Substitutions in a minibinder against a DUF2804 domain-containing protein from Bacillota

Target sequence: MPFGFNIGYGFGDTSAASENMVFYADKCHKLDQVVFNIPPDSFVKPWTFSSNDGRFEMDFVPIIDRYAKMNAVIISSVQHQVFGRFTGRVVLDDGRTLEIRDLMGFAEKVSNTW

Starting binder, 83 residues: GERYIAFAFSGEGVNVNSPELRELLQEFARLQNELTDESSEEQFDRVFELFTQIMIKLAQGGYPDEDLVELLEELNRRLRARQ

The site is mostly beta strand. The binder's first strand slots between two target strands, making backbone hydrogen bonds along target Phe3 to Phe11 on one side and Phe106 to Asn112 on the other. Its helices cover neighbouring hydrophobic patches, including target Phe23, Phe83 and Phe106.

All structures and binding outcomes here are computed, not measured. Each mutant is built from and compared with the reference, meaning the best design so far.

1. Now, when it comes to isoleucine in place of Phe51, predicted binding gets better. Phe51, in the second helix, rests on target Phe106, whereas isoleucine has no lasting target contact. Elsewhere, binder Asp65 and Asp67 reach target Phe23, while binder Phe9 leaves it. The smaller side chain may let the helices settle differently. This mutant becomes the reference.

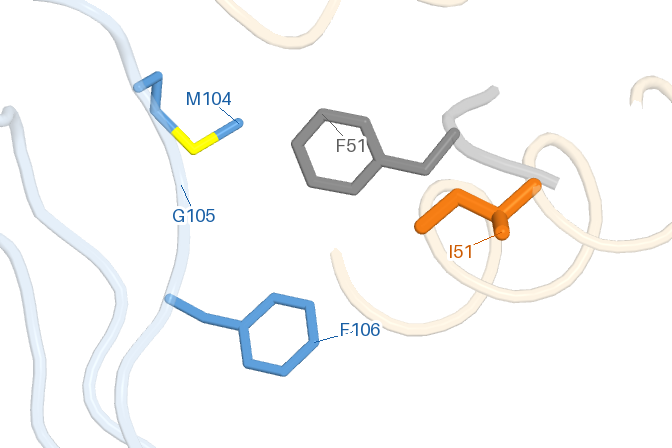
Isoleucine in place of Phe51 near target Met104, Gly105 and Phe106, with the old side chain gray, the new one orange and target residues blue. Dashes in these pictures mark polar contacts in a single prediction; only those that persist from model to model count as bonds in the text.

2. Try aspartate in place of Gly1 with glutamate in place of Arg78, and binding drops, per the model. Asp1 keeps the backbone bond to target Asn112 and adds contact with target Phe11. In the third helix, Arg78 hydrogen bonds to target Asn20 and the backbone of target Ile7, Ala16 and Glu19; glutamate loses all of this. It is shorter and cannot donate to carbonyls, making it the likelier culprit, though neither substitution is isolated.

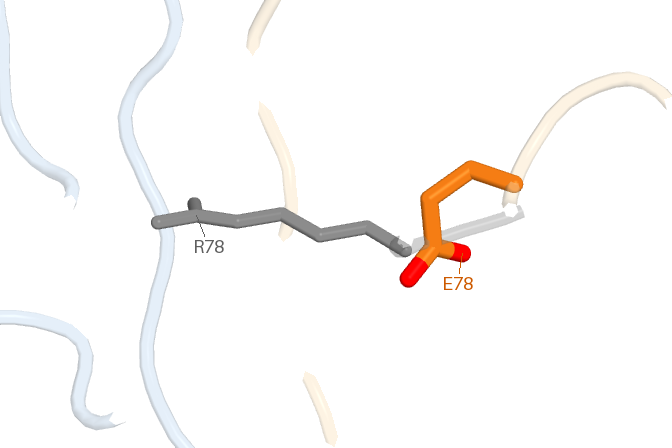
Glutamate in place of Arg78, with the old binder overlaid on the new pose and no target residue near enough to draw.

3. Our model suggests that glutamine in place of Arg3 with methionine in place of Ser10 greatly hinders recognition of the target. Both strand positions keep their backbone bonds, Gln3 still lies against target Gly10 and Phe11, and Met10 adds target Leu103. Binder Glu2 loses its backbone bond to target Phe11, but the local contacts hardly explain so large a drop.

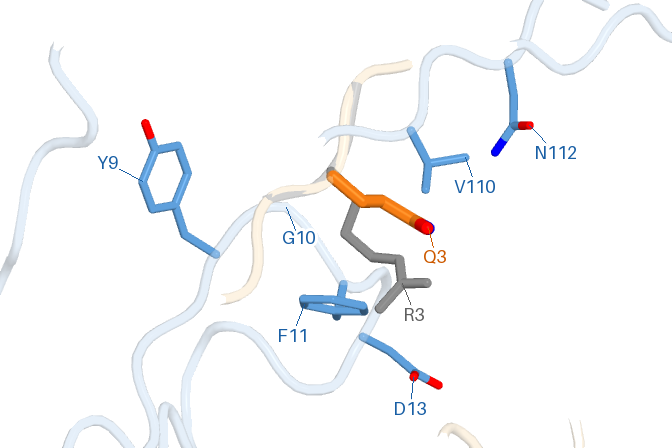
Glutamine in place of Arg3, with target Gly10, Phe11 and Val110 among the residues shown.

4. With valine in place of Gly1 and asparagine in place of Leu71, predicted binding gets much worse. Val1 keeps its backbone bond and picks up target Phe11. Leu71, in the third helix, nestles among target Gly4, Phe5, Asn6, Met21 and Phe23, while asparagine reaches only Asn6. A polar amide probably suits this greasy patch poorly, although Val1 may contribute.

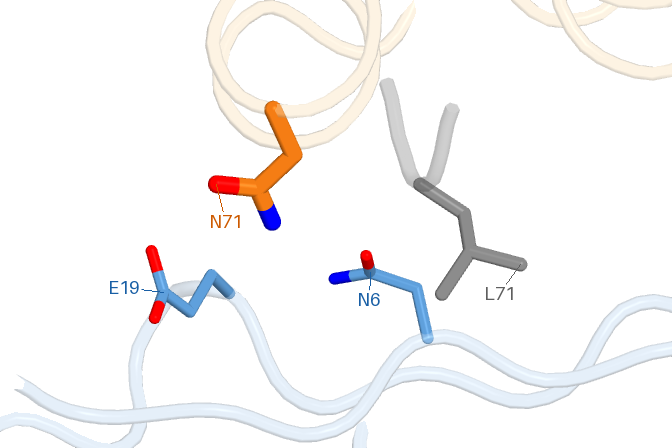
Asparagine in place of Leu71 near target Asn6 and Glu19, with the old binder overlaid on the new pose.

5. Try aspartate in place of Glu70, and modelled binding drops sharply. Glu70 leans on target Met21 from the third helix, but aspartate, one methylene shorter, holds no contact. The charge is unchanged, so the cause may be shorter reach or aspartate's weaker preference for helices.

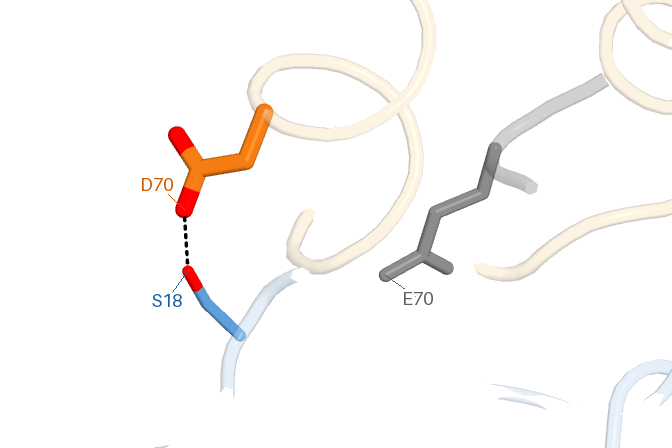
Aspartate in place of Glu70 near target Ser18, with the old binder overlaid on the new pose.

6. Our model suggests that histidine in place of Gly1 with aspartate in place of Ser10 enhances recognition. Both ends of the strand keep their backbone bonds and gain packing: His1 against target Trp114, and Asp10 against target Leu103. Ring against ring is a plausible benefit, but the credit belongs to the pair. This mutant is the new reference.

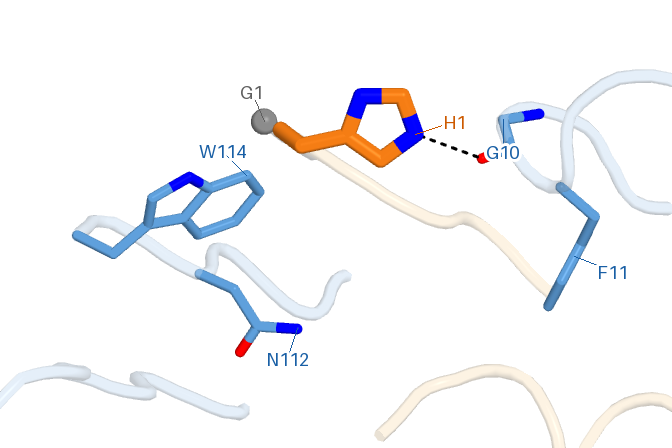
Histidine in place of Gly1 beside target Gly10, Phe11, Asn112 and Trp114.

7. When it comes to arginine in place of Ile5, predicted binding gets far worse. Ile5 sits mid-strand against target Phe11 and Glu108. Arginine gives up Phe11 while gaining a hydrogen bond to target Asn6 and a salt bridge with target Glu19. These apparently cannot replace a hydrophobic, beta-branched residue that favors strands.

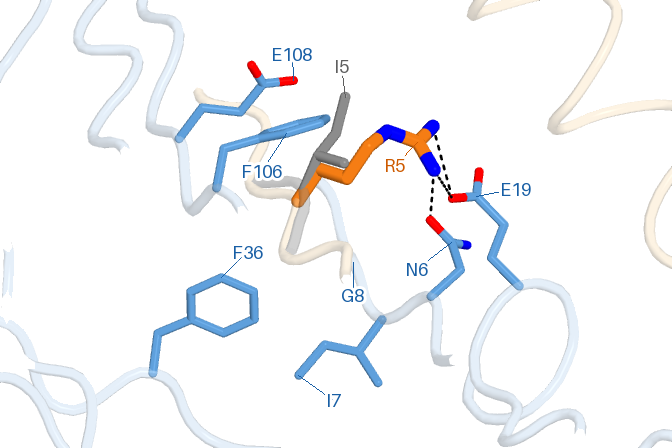
Arginine in place of Ile5, with target Asn6, Glu19 and Glu108 among its neighbours.

8. Try arginine in place of Tyr4 with methionine in place of Phe7, and binding falls steeply, per the model. Tyr4 lies against target Tyr9, Phe36, Ile38 and Lys109. Arginine keeps the first three, but brings its positive charge close to Lys109. Met7 retains phenylalanine's partners, target Asn6 and Phe106. Repulsion or the loss of either ring could be responsible.

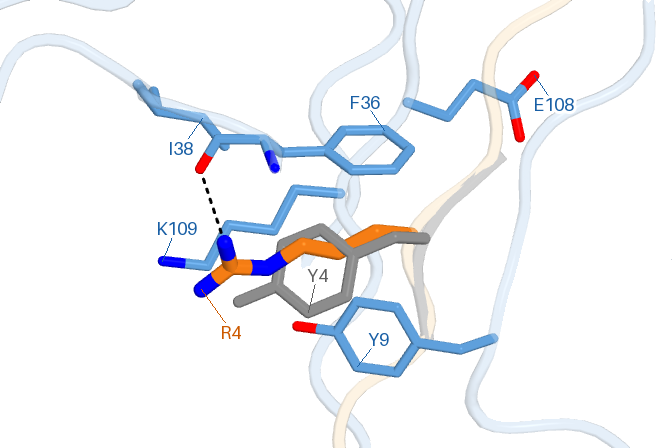
Arginine in place of Tyr4 among target Tyr9, Phe36, Ile38 and Lys109.

9. Our model suggests that methionine in place of Phe7, on its own, strongly hinders recognition. It still touches target Asn6 and Phe106 and keeps its backbone bond, so the partners don't explain the drop. A flexible chain may fit Phe106 less well than a flat ring. This substitution could account for the previous result without Arg4.

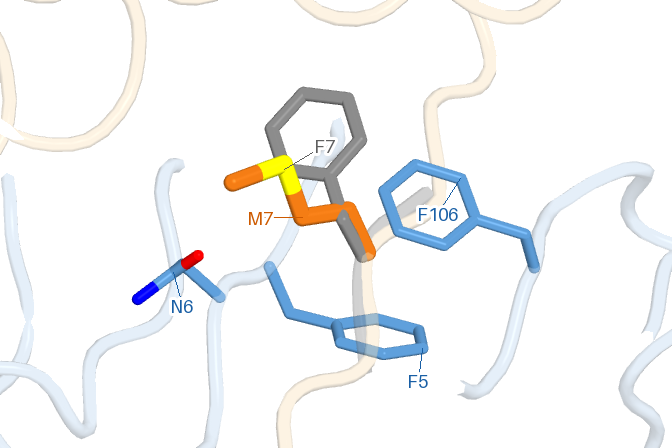
Methionine in place of Phe7 next to target Phe5, Asn6 and Phe106.

10. With glutamine in place of Tyr4 and methionine in place of Asp10, predicted binding gets much worse. Gln4 loses target Ile38, while Met10 keeps target Leu103 and adds packing on target Phe3. Glutamine probably fills the tyrosine's pocket poorly, but Met10 also appears in mutant 3, so either could be costly.

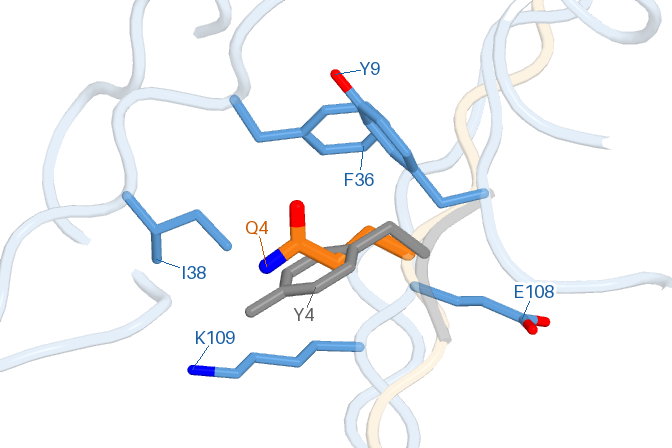
Glutamine in place of Tyr4 among target Tyr9, Phe36, Ile38 and Lys109.

11. Try asparagine in place of Pro64, and computed binding drops a long way. Neither residue has a persistent target contact, yet the binder's neighbouring Asp65 comes off target Phe23. Proline's rigidity may hold this loop in position ahead of the third helix.

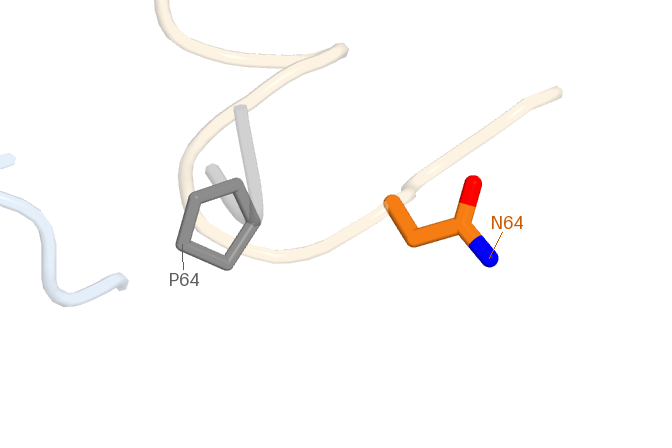
Asparagine in place of Pro64, with the old binder overlaid on the new pose and no target residue within drawing range.

12. Our model suggests that methionine in place of Glu12 severely hinders recognition. Either side chain only grazes target Met1 and Pro2 from the loop after the strand. Farther off, binder Phe48 leaves target Phe83, but nothing at the substituted position explains the outcome.

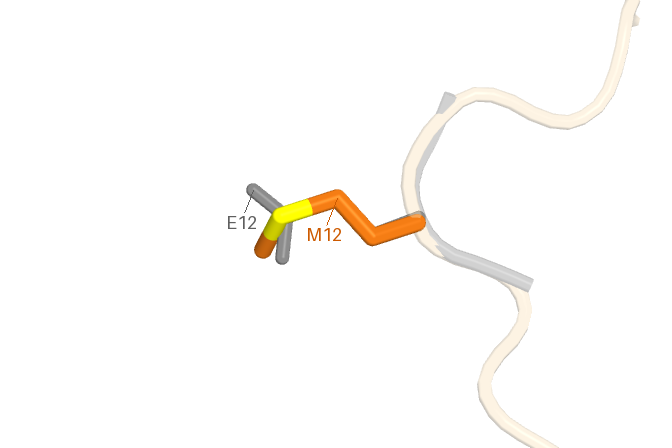
Methionine in place of Glu12, with no target residue close enough to show.

13. Now, for leucine in place of Glu2, predicted binding gets far worse. Leucine preserves the packing against target Lys109 and Ser111 but cannot make glutamate's salt bridge with Lys109. That points to the charge as the useful feature at this end of the strand.

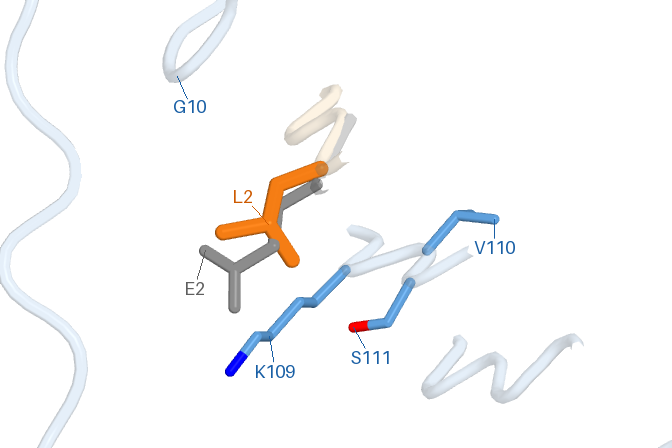
Leucine in place of Glu2 near target Lys109, Val110 and Ser111.

14. Try isoleucine in place of Ala8 with valine in place of Leu71, and binding plunges, per the model. Ala8 points at target Phe5, Phe86 and Leu103; isoleucine also meets target Gly4, Met104 and Gly105, which may mean crowding between the strands. Val71 loses leucine's whole patch and touches only target Glu19. As in mutant 4, removing Leu71 is suspect but not isolated.

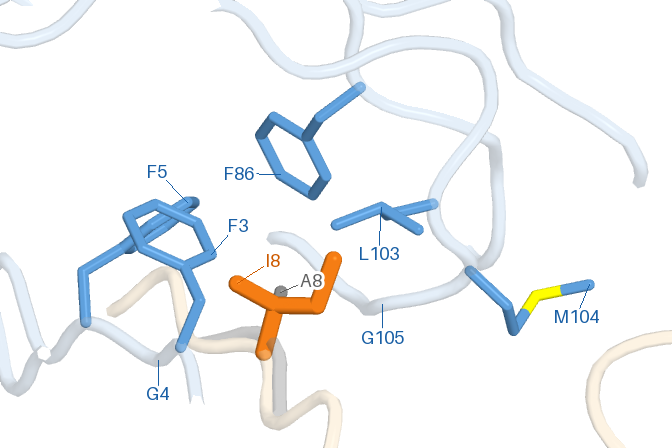
Isoleucine in place of Ala8, surrounded by target residues including Phe5, Phe86 and Leu103.

15. Our model suggests that arginine in place of Tyr4 with valine in place of Phe9 greatly hinders recognition. The binder shifts on the target, and Arg4 loses packing on target Tyr9 and Ile38 while again sitting near target Lys109. Phe9 and valine both merely brush the target, so any effect there may come through the binder's own fold. The two effects cannot be separated.

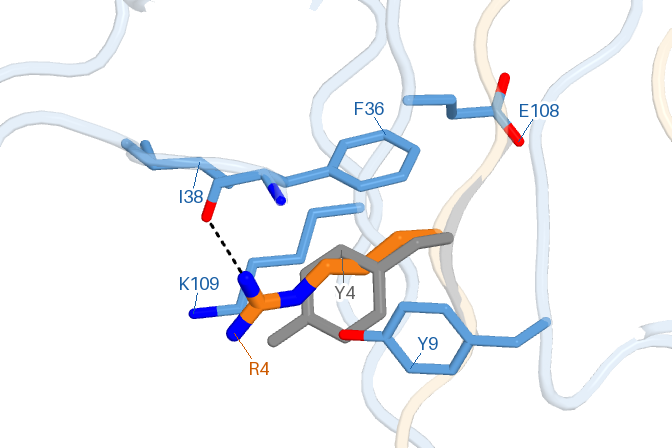
Arginine in place of Tyr4, shown with target Tyr9, Phe36, Ile38 and Lys109.

16. When it comes to arginine in place of both Tyr4 and Ile5, predicted binding gets much worse. Arg4 hydrogen bonds to target Tyr9 and the backbone of target Phe36, but remains near the like charge of target Lys109. Arg5 forms a salt bridge with target Glu108 and again loses target Phe11. Since Arg5 alone is very costly, this says little about Arg4.

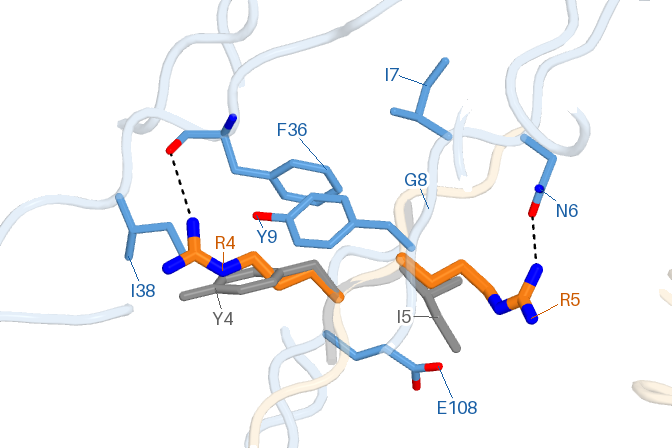
Arginines in place of Tyr4 and Ile5, with target Asn6, Tyr9, Phe36 and Glu108 among those drawn.

17. Try arginine in place of Thr36, and modelled binding drops heavily. Thr36, in the loop between the first two helices, skims target Ile63. Arginine puts its charge near target Arg85, and the adjacent binder Asp37 loses Ile63. Repulsion plausibly displaces the loop.

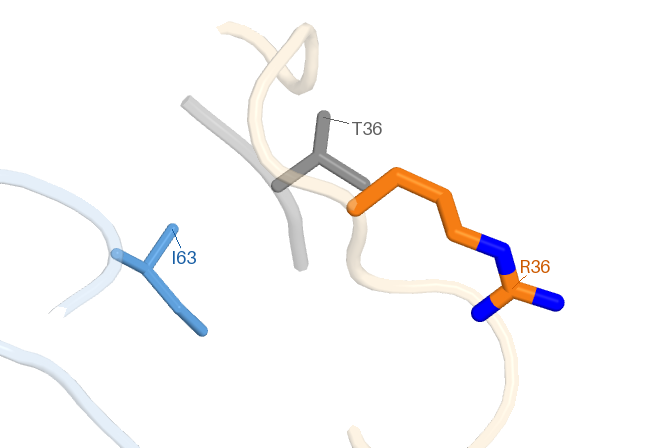
Arginine in place of Thr36 near target Ile63.

The best design is mutant 6, carrying histidine in place of Gly1, aspartate in place of Ser10 and isoleucine in place of Phe51. It is predicted to bind far better than the starting binder, with a confidently modelled interface.

Final sequence: HERYIAFAFDGEGVNVNSPELRELLQEFARLQNELTDESSEEQFDRVFELITQIMIKLAQGGYPDEDLVELLEELNRRLRARQ

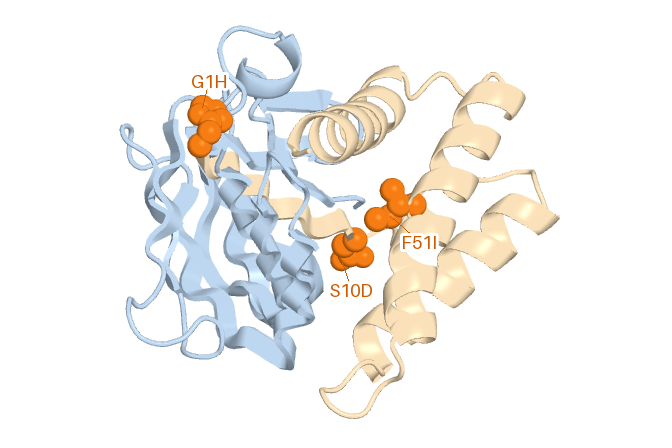
The final complex, with the target pale blue, the binder pale orange and the side chains that differ from the start as orange spheres.

For this target, the predictions favor a binder strand paired along both edges, with Glu2 for target Lys109, hydrophobic Ile5 for target Phe11 and aromatic Phe7 for target Phe106. They also favor His1 and Asp10 as a pair. Tyr4 in the pocket by target Phe36 and a small Ala8 look worth keeping, though both are only changed alongside other positions.

In the helices, the predictions favor isoleucine over phenylalanine at 51 and glutamate over aspartate at 70, with Pro64 in the loop before the third helix. Less certainly, they favor Leu71 on target Met21 and Phe23, and Arg78 donating hydrogen bonds to the target backbone.

They argue against trading the strand's hydrophobic packing for new polar contacts, and against positive charge near target Arg85 and possibly Lys109. Even binder positions with little direct contact, such as 12 and 64, should not be assumed free to change.